# Designing a minibinder for Arabidopsis DHAR4

The target is probable glutathione S-transferase DHAR4 from Arabidopsis thaliana.

Target sequence: MGIEVCVKAASGAPDVLGDCPFGQRILLTLEDKKLPYKTHLIDVSLKPDWFLAISPKGKLPLVKFDEDENWVADSDLIVGIIEEKYPEPSLVTFPPEFASVGSKIIGAFVMFLTSKDHANDGSDMALLDELEALDHHLKTHVGPFVAGDKVTVVDLSLAPKLYHLETTLGHFMDWCVPESLTNVRDYMKVLFSLESFEKTKAAKEYLIASWAPKLDV

Starting minibinder: MISLIDFIRNGEFSSDEEMIASLVSYLIDNYDGDYSEIRDYYLNFFKEEFGDIVDVDEIIKSR

Here is the predicted structure of the unmutated complex.
Amino acid sequence: MGIEVCVKAASGAPDVLGDCPFGQRILLTLEDKKLPYKTHLIDVSLKPDWFLAISPKGKLPLVKFDEDENWVADSDLIVGIIEEKYPEPSLVTFPPEFASVGSKIIGAFVMFLTSKDHANDGSDMALLDELEALDHHLKTHVGPFVAGDKVTVVDLSLAPKLYHLETTLGHFMDWCVPESLTNVRDYMKVLFSLESFEKTKAAKEYLIASWAPKLDV
Amino acid sequence: MISLIDFIRNGEFSSDEEMIASLVSYLIDNYDGDYSEIRDYYLNFFKEEFGDIVDVDEIIKSR
């Protein structure tokens, strides 16, 4: 009996792991828990009938923890169940107020990336404000992670988002995290160097291919 | 009304699902008239990009 995971396949490459940051969050959690799992790659352009039978709304990521259990959607719920079922090694973010560190980055990133007037609508400053808040947290607390010297679930939530941010803003807007935000830049280097991150990331060309049609560029 | 950018900056969200659902609800409730094209763009964008974690169509129906 083992853990089974459905995650997005790369566009045009149904046997290659896709770029979904919420899918990667789950895979990162399983990898850092040292849990064995079987991966089902789902071609979202042509979702198979067997997948739609277990996920009628087509939701991903999707996890089944045992042959006798139902499939679970919702990445927050899935992460909570993993910690409850497999408490060691602990990935709990403590103190609990650190769980929200960087929580607005994905929203600000999306608004900046999708803005047609980002120089004038404040979207660049909104993203910089969130990155500066993360930088300050990392500067003023024991690191290299948000909650100390061990990775926790807040880092595993942030890592795929920061990878998307670096890749897409770099490619589409020729933009990078300011050099003055040294703690964020060092944190990203640490996150992207994790063995679990290397095993679970999609190649940058697949992120770019996934985002390009959504940006109508 | 406030922009989506200010909505995010001023808000408190316990999850990505809650943040996107709140943005979708805010768009439906507040982006009409001259803003309807922007609303429709972002509703479709959230459905395509975040549809795996939020049921945008269900939120639209509930309104």

All structures here are computer models, so every effect on binding is predicted rather than measured.

## The first loop and helix 2

What does Gly11Asn do in the loop after the binder's first helix?

Result: Predicted binding is slightly improved, and this mutant becomes the current lead. Asn11 keeps the backbone hydrogen bond that glycine makes to target Lys104, while the neighboring binder residue, Glu12, gains a salt bridge to the same lysine. Asparagine is less flexible than glycine and may help settle the loop so that those charges meet.

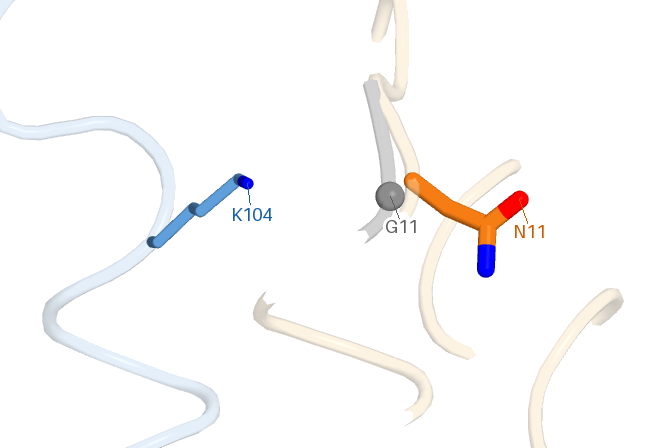
Gly11Asn beside target Lys104, with the old residue in gray, the new one in orange and the target in blue. In every panel, a dashed line is a polar contact in that particular model; the text follows the consensus of the predictions, so the two can differ.

How does Asp16Glu, which lengthens an acidic side chain in binder helix 2, compare?

Result: The mutant is predicted to bind worse than the current lead, so Asp16 stays. Both acids form a salt bridge with target Lys161, but glutamate leaves target Phe22 to rest against Ile106 and Lys161. Binder Arg9 also loses its backbone hydrogen bond to target Lys104. With the charge unchanged, the shorter reach of aspartate seems to be what suits this site.

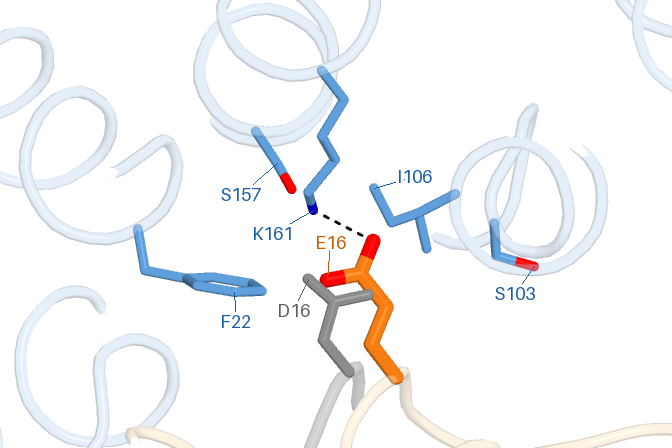
Asp16Glu with target Phe22, Ile106 and Lys161.

What happens when Asn44Tyr places an aromatic ring on binder helix 3?

Result: Predicted binding is essentially unchanged, and the mutation is not kept. Neither side chain makes a lasting contact with DHAR4. Elsewhere, binder Glu17 gains hydrogen bonding to target Ser75 but sits near the similarly charged Asp76, and binder Met19 loses contact with target Gly107. The ring probably adds little because it has no steady partner.

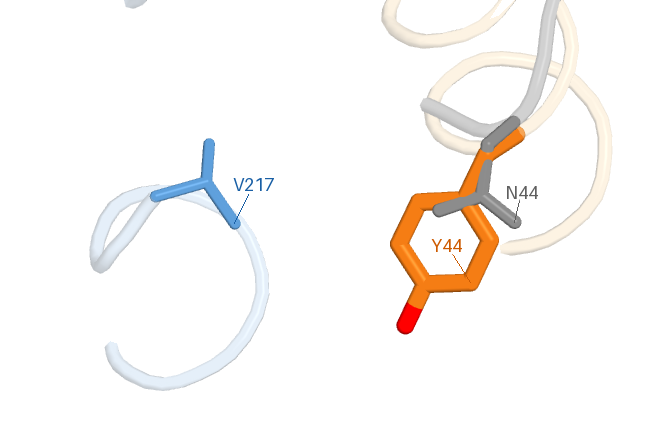
Asn44Tyr shown with target Val217.

## Helix 3 and the approach to helix 2

Does Tyr41Asp, a swap from a ring to a short acid in binder helix 3, make a difference?

Result: The mutation is expected to reduce affinity and is dropped. In the current lead, Tyr41 only grazes target Thr114, Lys214 and Leu215, and aspartate holds no stable contact at all. Next door, binder Tyr42 loses its hydrogen bond and packing with target Thr114. A lightly engaged residue may therefore matter through the way it positions its neighbors.

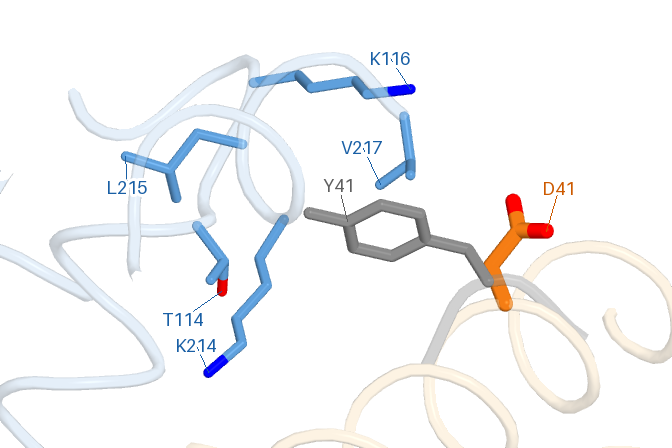
Tyr41Asp with target Thr114, Lys214 and Leu215.

What is the effect of Ser15Tyr, in the binder loop just before helix 2?

Result: Predicted binding is greatly reduced, and the current lead keeps Ser15. The serine makes only glancing contact with target Asp76. With tyrosine, the binder cannot be placed reliably on the target, so there are no trustworthy new contacts to interpret. Serine often caps the start of a helix, and losing that role or adding bulk could be responsible.

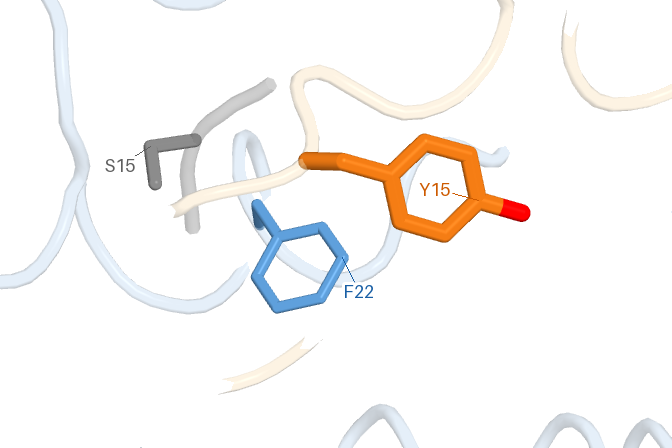
Ser15Tyr with target Phe22, showing the previous binder superimposed on the new pose.

How does the binder respond to Tyr41Phe, which keeps the ring and removes its hydroxyl?

Result: This mutant is a poorer predicted binder, so Tyr41 remains. Phenylalanine settles against target Lys214 in place of tyrosine's light touches on Thr114, Lys214 and Leu215. Farther along the helix, binder Glu49 loses target Trp211 and binder Phe50 loses target Val110. Taken with the aspartate mutant, this suggests that both the ring and its polar tip help seat helix 3.

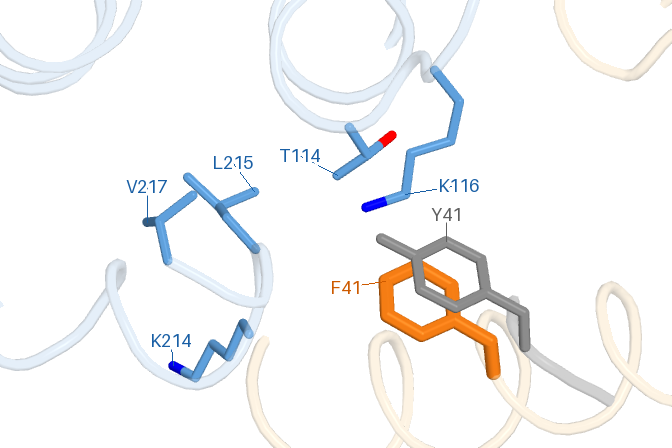
Tyr41Phe with target Thr114, Lys214 and Leu215.

## Around target residues 103 to 111

What follows when Met19Asn puts a polar amide in binder helix 2?

Result: The mutant is predicted to bind far worse and is set aside. Met19 lies against target Gly107, whereas asparagine hydrogen bonds to the backbone of target Ser103. Helix 1 also changes partners, with binder Ile5 leaving target Met111, Asp121 and Ser123 for Met125. A glycine leaves a shallow hollow on a helix, and the new hydrogen bond apparently cannot replace a nonpolar side chain covering it.

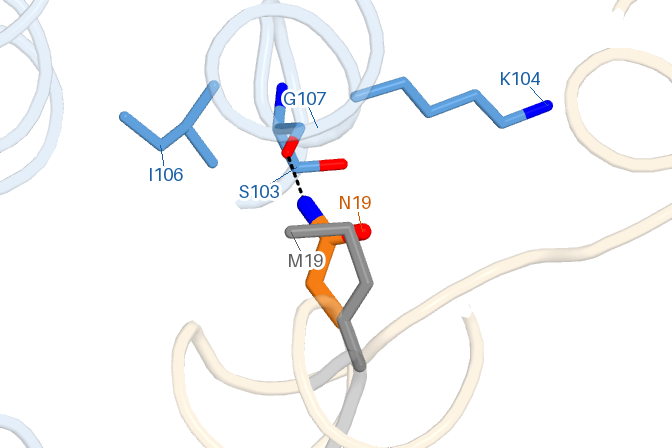
Met19Asn with target Ser103, Lys104, Ile106 and Gly107.

What about Met19Phe, which keeps this binder position hydrophobic?

Result: Predicted binding is again sharply reduced, and Met19 is retained. The ring keeps the contact with target Gly107 and adds Lys104 and Ile106, yet binder Ile5 again loses target Met111, Asp121 and Ser123. Both replacements thus disturb helix 1 in a similar way. The site seems to need methionine's slim, flexible shape as well as its nonpolar character.

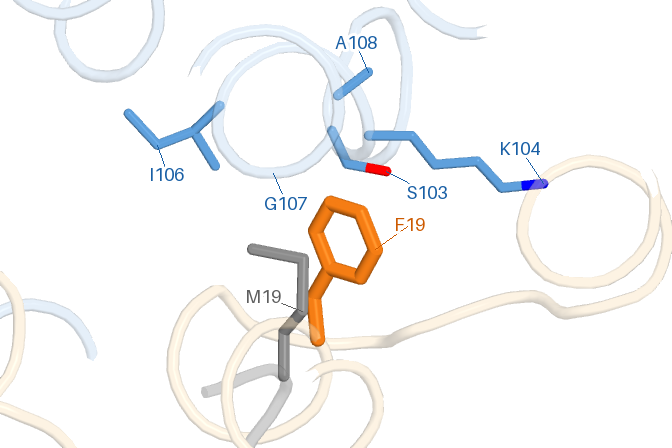
Met19Phe with target Lys104, Ile106 and Gly107.

How does Phe46Trp, a larger aromatic in binder helix 3, fare?

Result: It is expected to reduce affinity substantially, so the current lead keeps Phe46. Phenylalanine touches target Met111, while tryptophan meets Val110 instead. Binder Tyr42 loses its hold on target Thr114, and binder Ile8 stops packing against target Lys104. The bulkier ring probably upsets a close fit, which new hydrogen bonding between binder Glu17 and target Ser75 does not appear to offset.

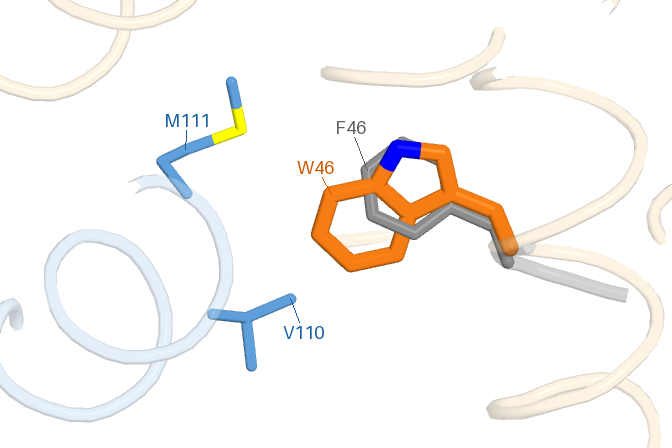
Phe46Trp beside target Val110 and Met111.

What does Asn11Asp do by adding a negative charge to the binder's first loop?

Result: The mutant is a much poorer predicted binder, and Asn11 stays. The backbone hydrogen bond to target Lys104 persists, but aspartate forms no salt bridge with that lysine, and binder Glu12 loses its own. Binder Tyr42 also loses its hydrogen bond to target Thr114. Glycine, asparagine and aspartate all make the backbone bond, so the difference may lie in loop shape, with adjacent acids possibly repelling each other.

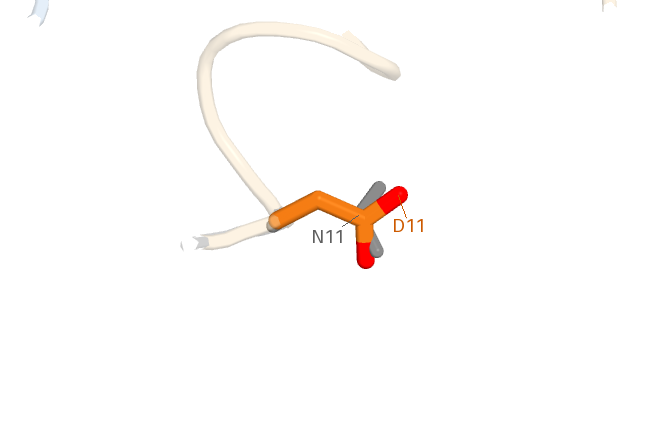
Asn11Asp, with no target residue near enough to be drawn.

## Helix 3 and the loop beyond it

What happens when Glu49Tyr exchanges an acid for an aromatic ring in binder helix 3?

Result: Predicted binding is improved, and Tyr49 joins Asn11 in the current lead. Glutamate contacts target Trp211 and Lys214, forming a salt bridge with the lysine. Tyrosine gives up that bridge but still touches both residues, reaches target Val110 and His164, and hydrogen bonds to the histidine. Filling this partly nonpolar pocket seems to outweigh the losses, which include the contact between binder Tyr42 and target Thr114.

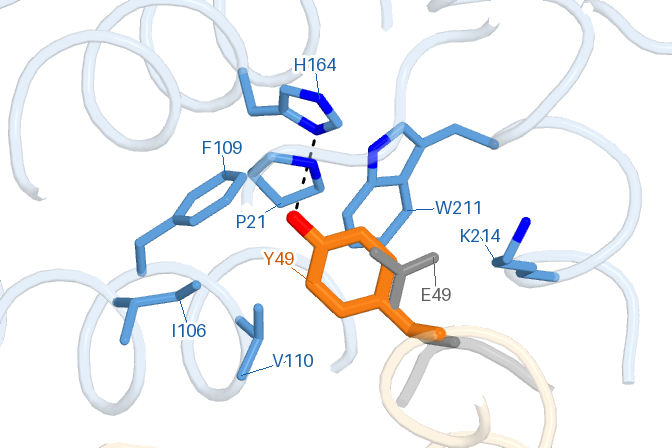
Glu49Tyr among target Val110, His164, Trp211 and Lys214.

How does Asp55Trp play out in the binder loop after helix 3?

Result: This mutant is predicted to bind worse and is not carried forward. Asp55 only brushes target Lys57 in the current lead, while tryptophan lies against it and binder Glu58 gains a salt bridge to it. These added contacts do not explain the outcome. One possibility is that a small acid suits this loop better than a large hydrophobic ring does.

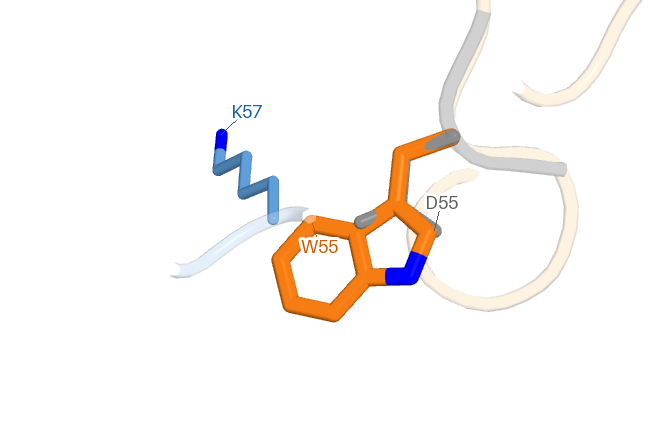
Asp55Trp beside target Lys57.

What does a short acid do in binder helix 3, as in Tyr49Asp?

Result: A large reduction in affinity is expected, so Tyr49 is kept. Aspartate forms a salt bridge with target Lys214 but gives up tyrosine's contacts with Val110, His164 and Trp211. Binder Phe46 also loses target Met111. Pairing charges at the edge of the pocket appears to be a poor substitute for occupying it.

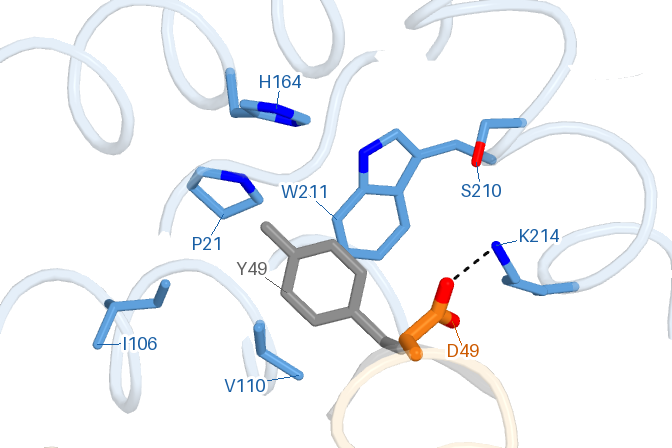
Tyr49Asp with target Val110, His164, Trp211 and Lys214.

What is the effect of Asp52Ala, which trims a binder loop residue to a methyl group?

Result: The mutant is a better predicted binder and becomes the current lead. Asp52 rests on target Leu60, and their backbones share a hydrogen bond. Alanine trades these for contact with target Phe22. Binder Tyr42 regains target Thr114, while binder Tyr41 moves its hydrogen bond from the backbone of target Thr114 to that of Lys214. A methyl group plausibly suits the nonpolar surface around Phe22 better than a carboxylate, which prefers water.

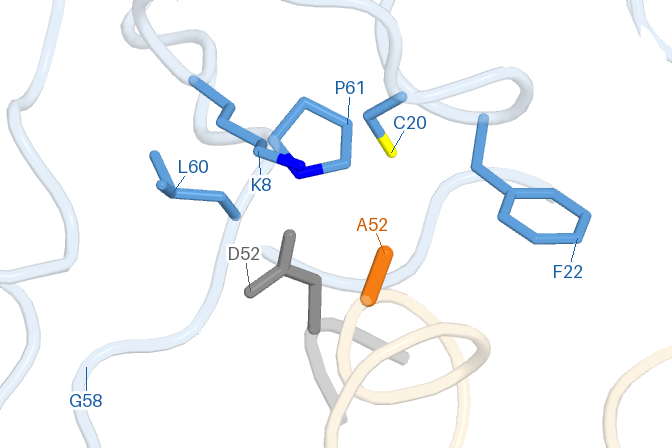
Asp52Ala with target Cys20, Phe22, Leu60 and Pro61.

With Ala52 in place, what does Tyr49Glu do by restoring the binder's original residue?

Result: Predicted binding is strongly reduced, and the current lead stands. Glutamate recovers its salt bridge with target Lys214 but loses tyrosine's packing against Pro21, Val110, His164 and Trp211, along with the hydrogen bond to the histidine. Binder Phe46 again parts from target Met111. Neither acid matches tyrosine, which supports the idea that filling this pocket matters more than complementing the lysine's charge.

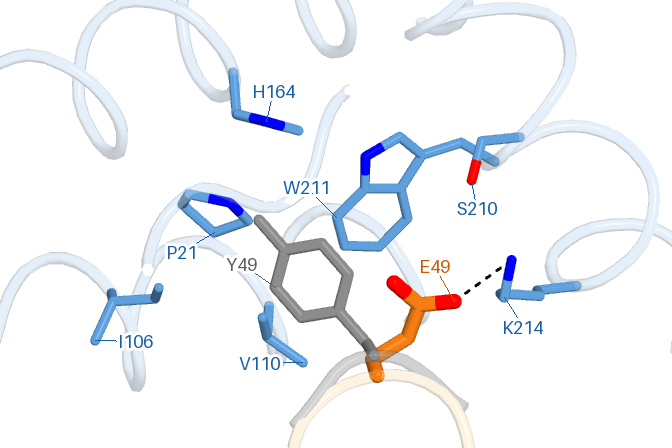
Tyr49Glu with target Pro21, Val110, His164, Trp211 and Lys214.

## The whole interface

The best design overall carries Gly11Asn, Glu49Tyr and Asp52Ala. It is predicted to bind far better than the starting minibinder, and its interface is modeled with confidence.

Final sequence: MISLIDFIRNNEFSSDEEMIASLVSYLIDNYDGDYSEIRDYYLNFFKEYFGAIVDVDEIIKSR

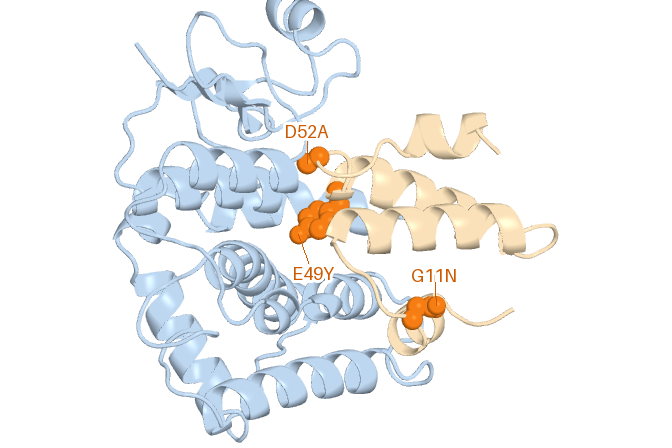
The final complex, with the target in pale blue, the binder in pale orange and the changed side chains as orange spheres.

The predictions favor a binder that covers DHAR4's nonpolar surface with side chains of closely matched size. That means flexible Met19 over target Gly107, Phe46 against target Met111, and small, uncharged Ala52 by target Phe22. At binder position 49 they favor tyrosine, whose ring reaches target Val110 and Trp211 and whose hydroxyl can pair with His164. Binder Leu4, Ile5, Ile8, Tyr42, Phe45 and Phe50 extend the modeled packing, though no mutant tests them directly.

Around that center, the models prefer neutral Asn11 alongside binder Glu12 at target Lys104, a short acid at binder position 16 for target Lys161, and the binder's original Ser15, Tyr41 and Asp55. They disfavor larger rings at binder positions 15, 19, 46 and 55, a short polar side chain at 19, and acids at 11, 41 and 49. An added contact is best judged together with what happens to the rest of the interface, especially the packing on target Met111.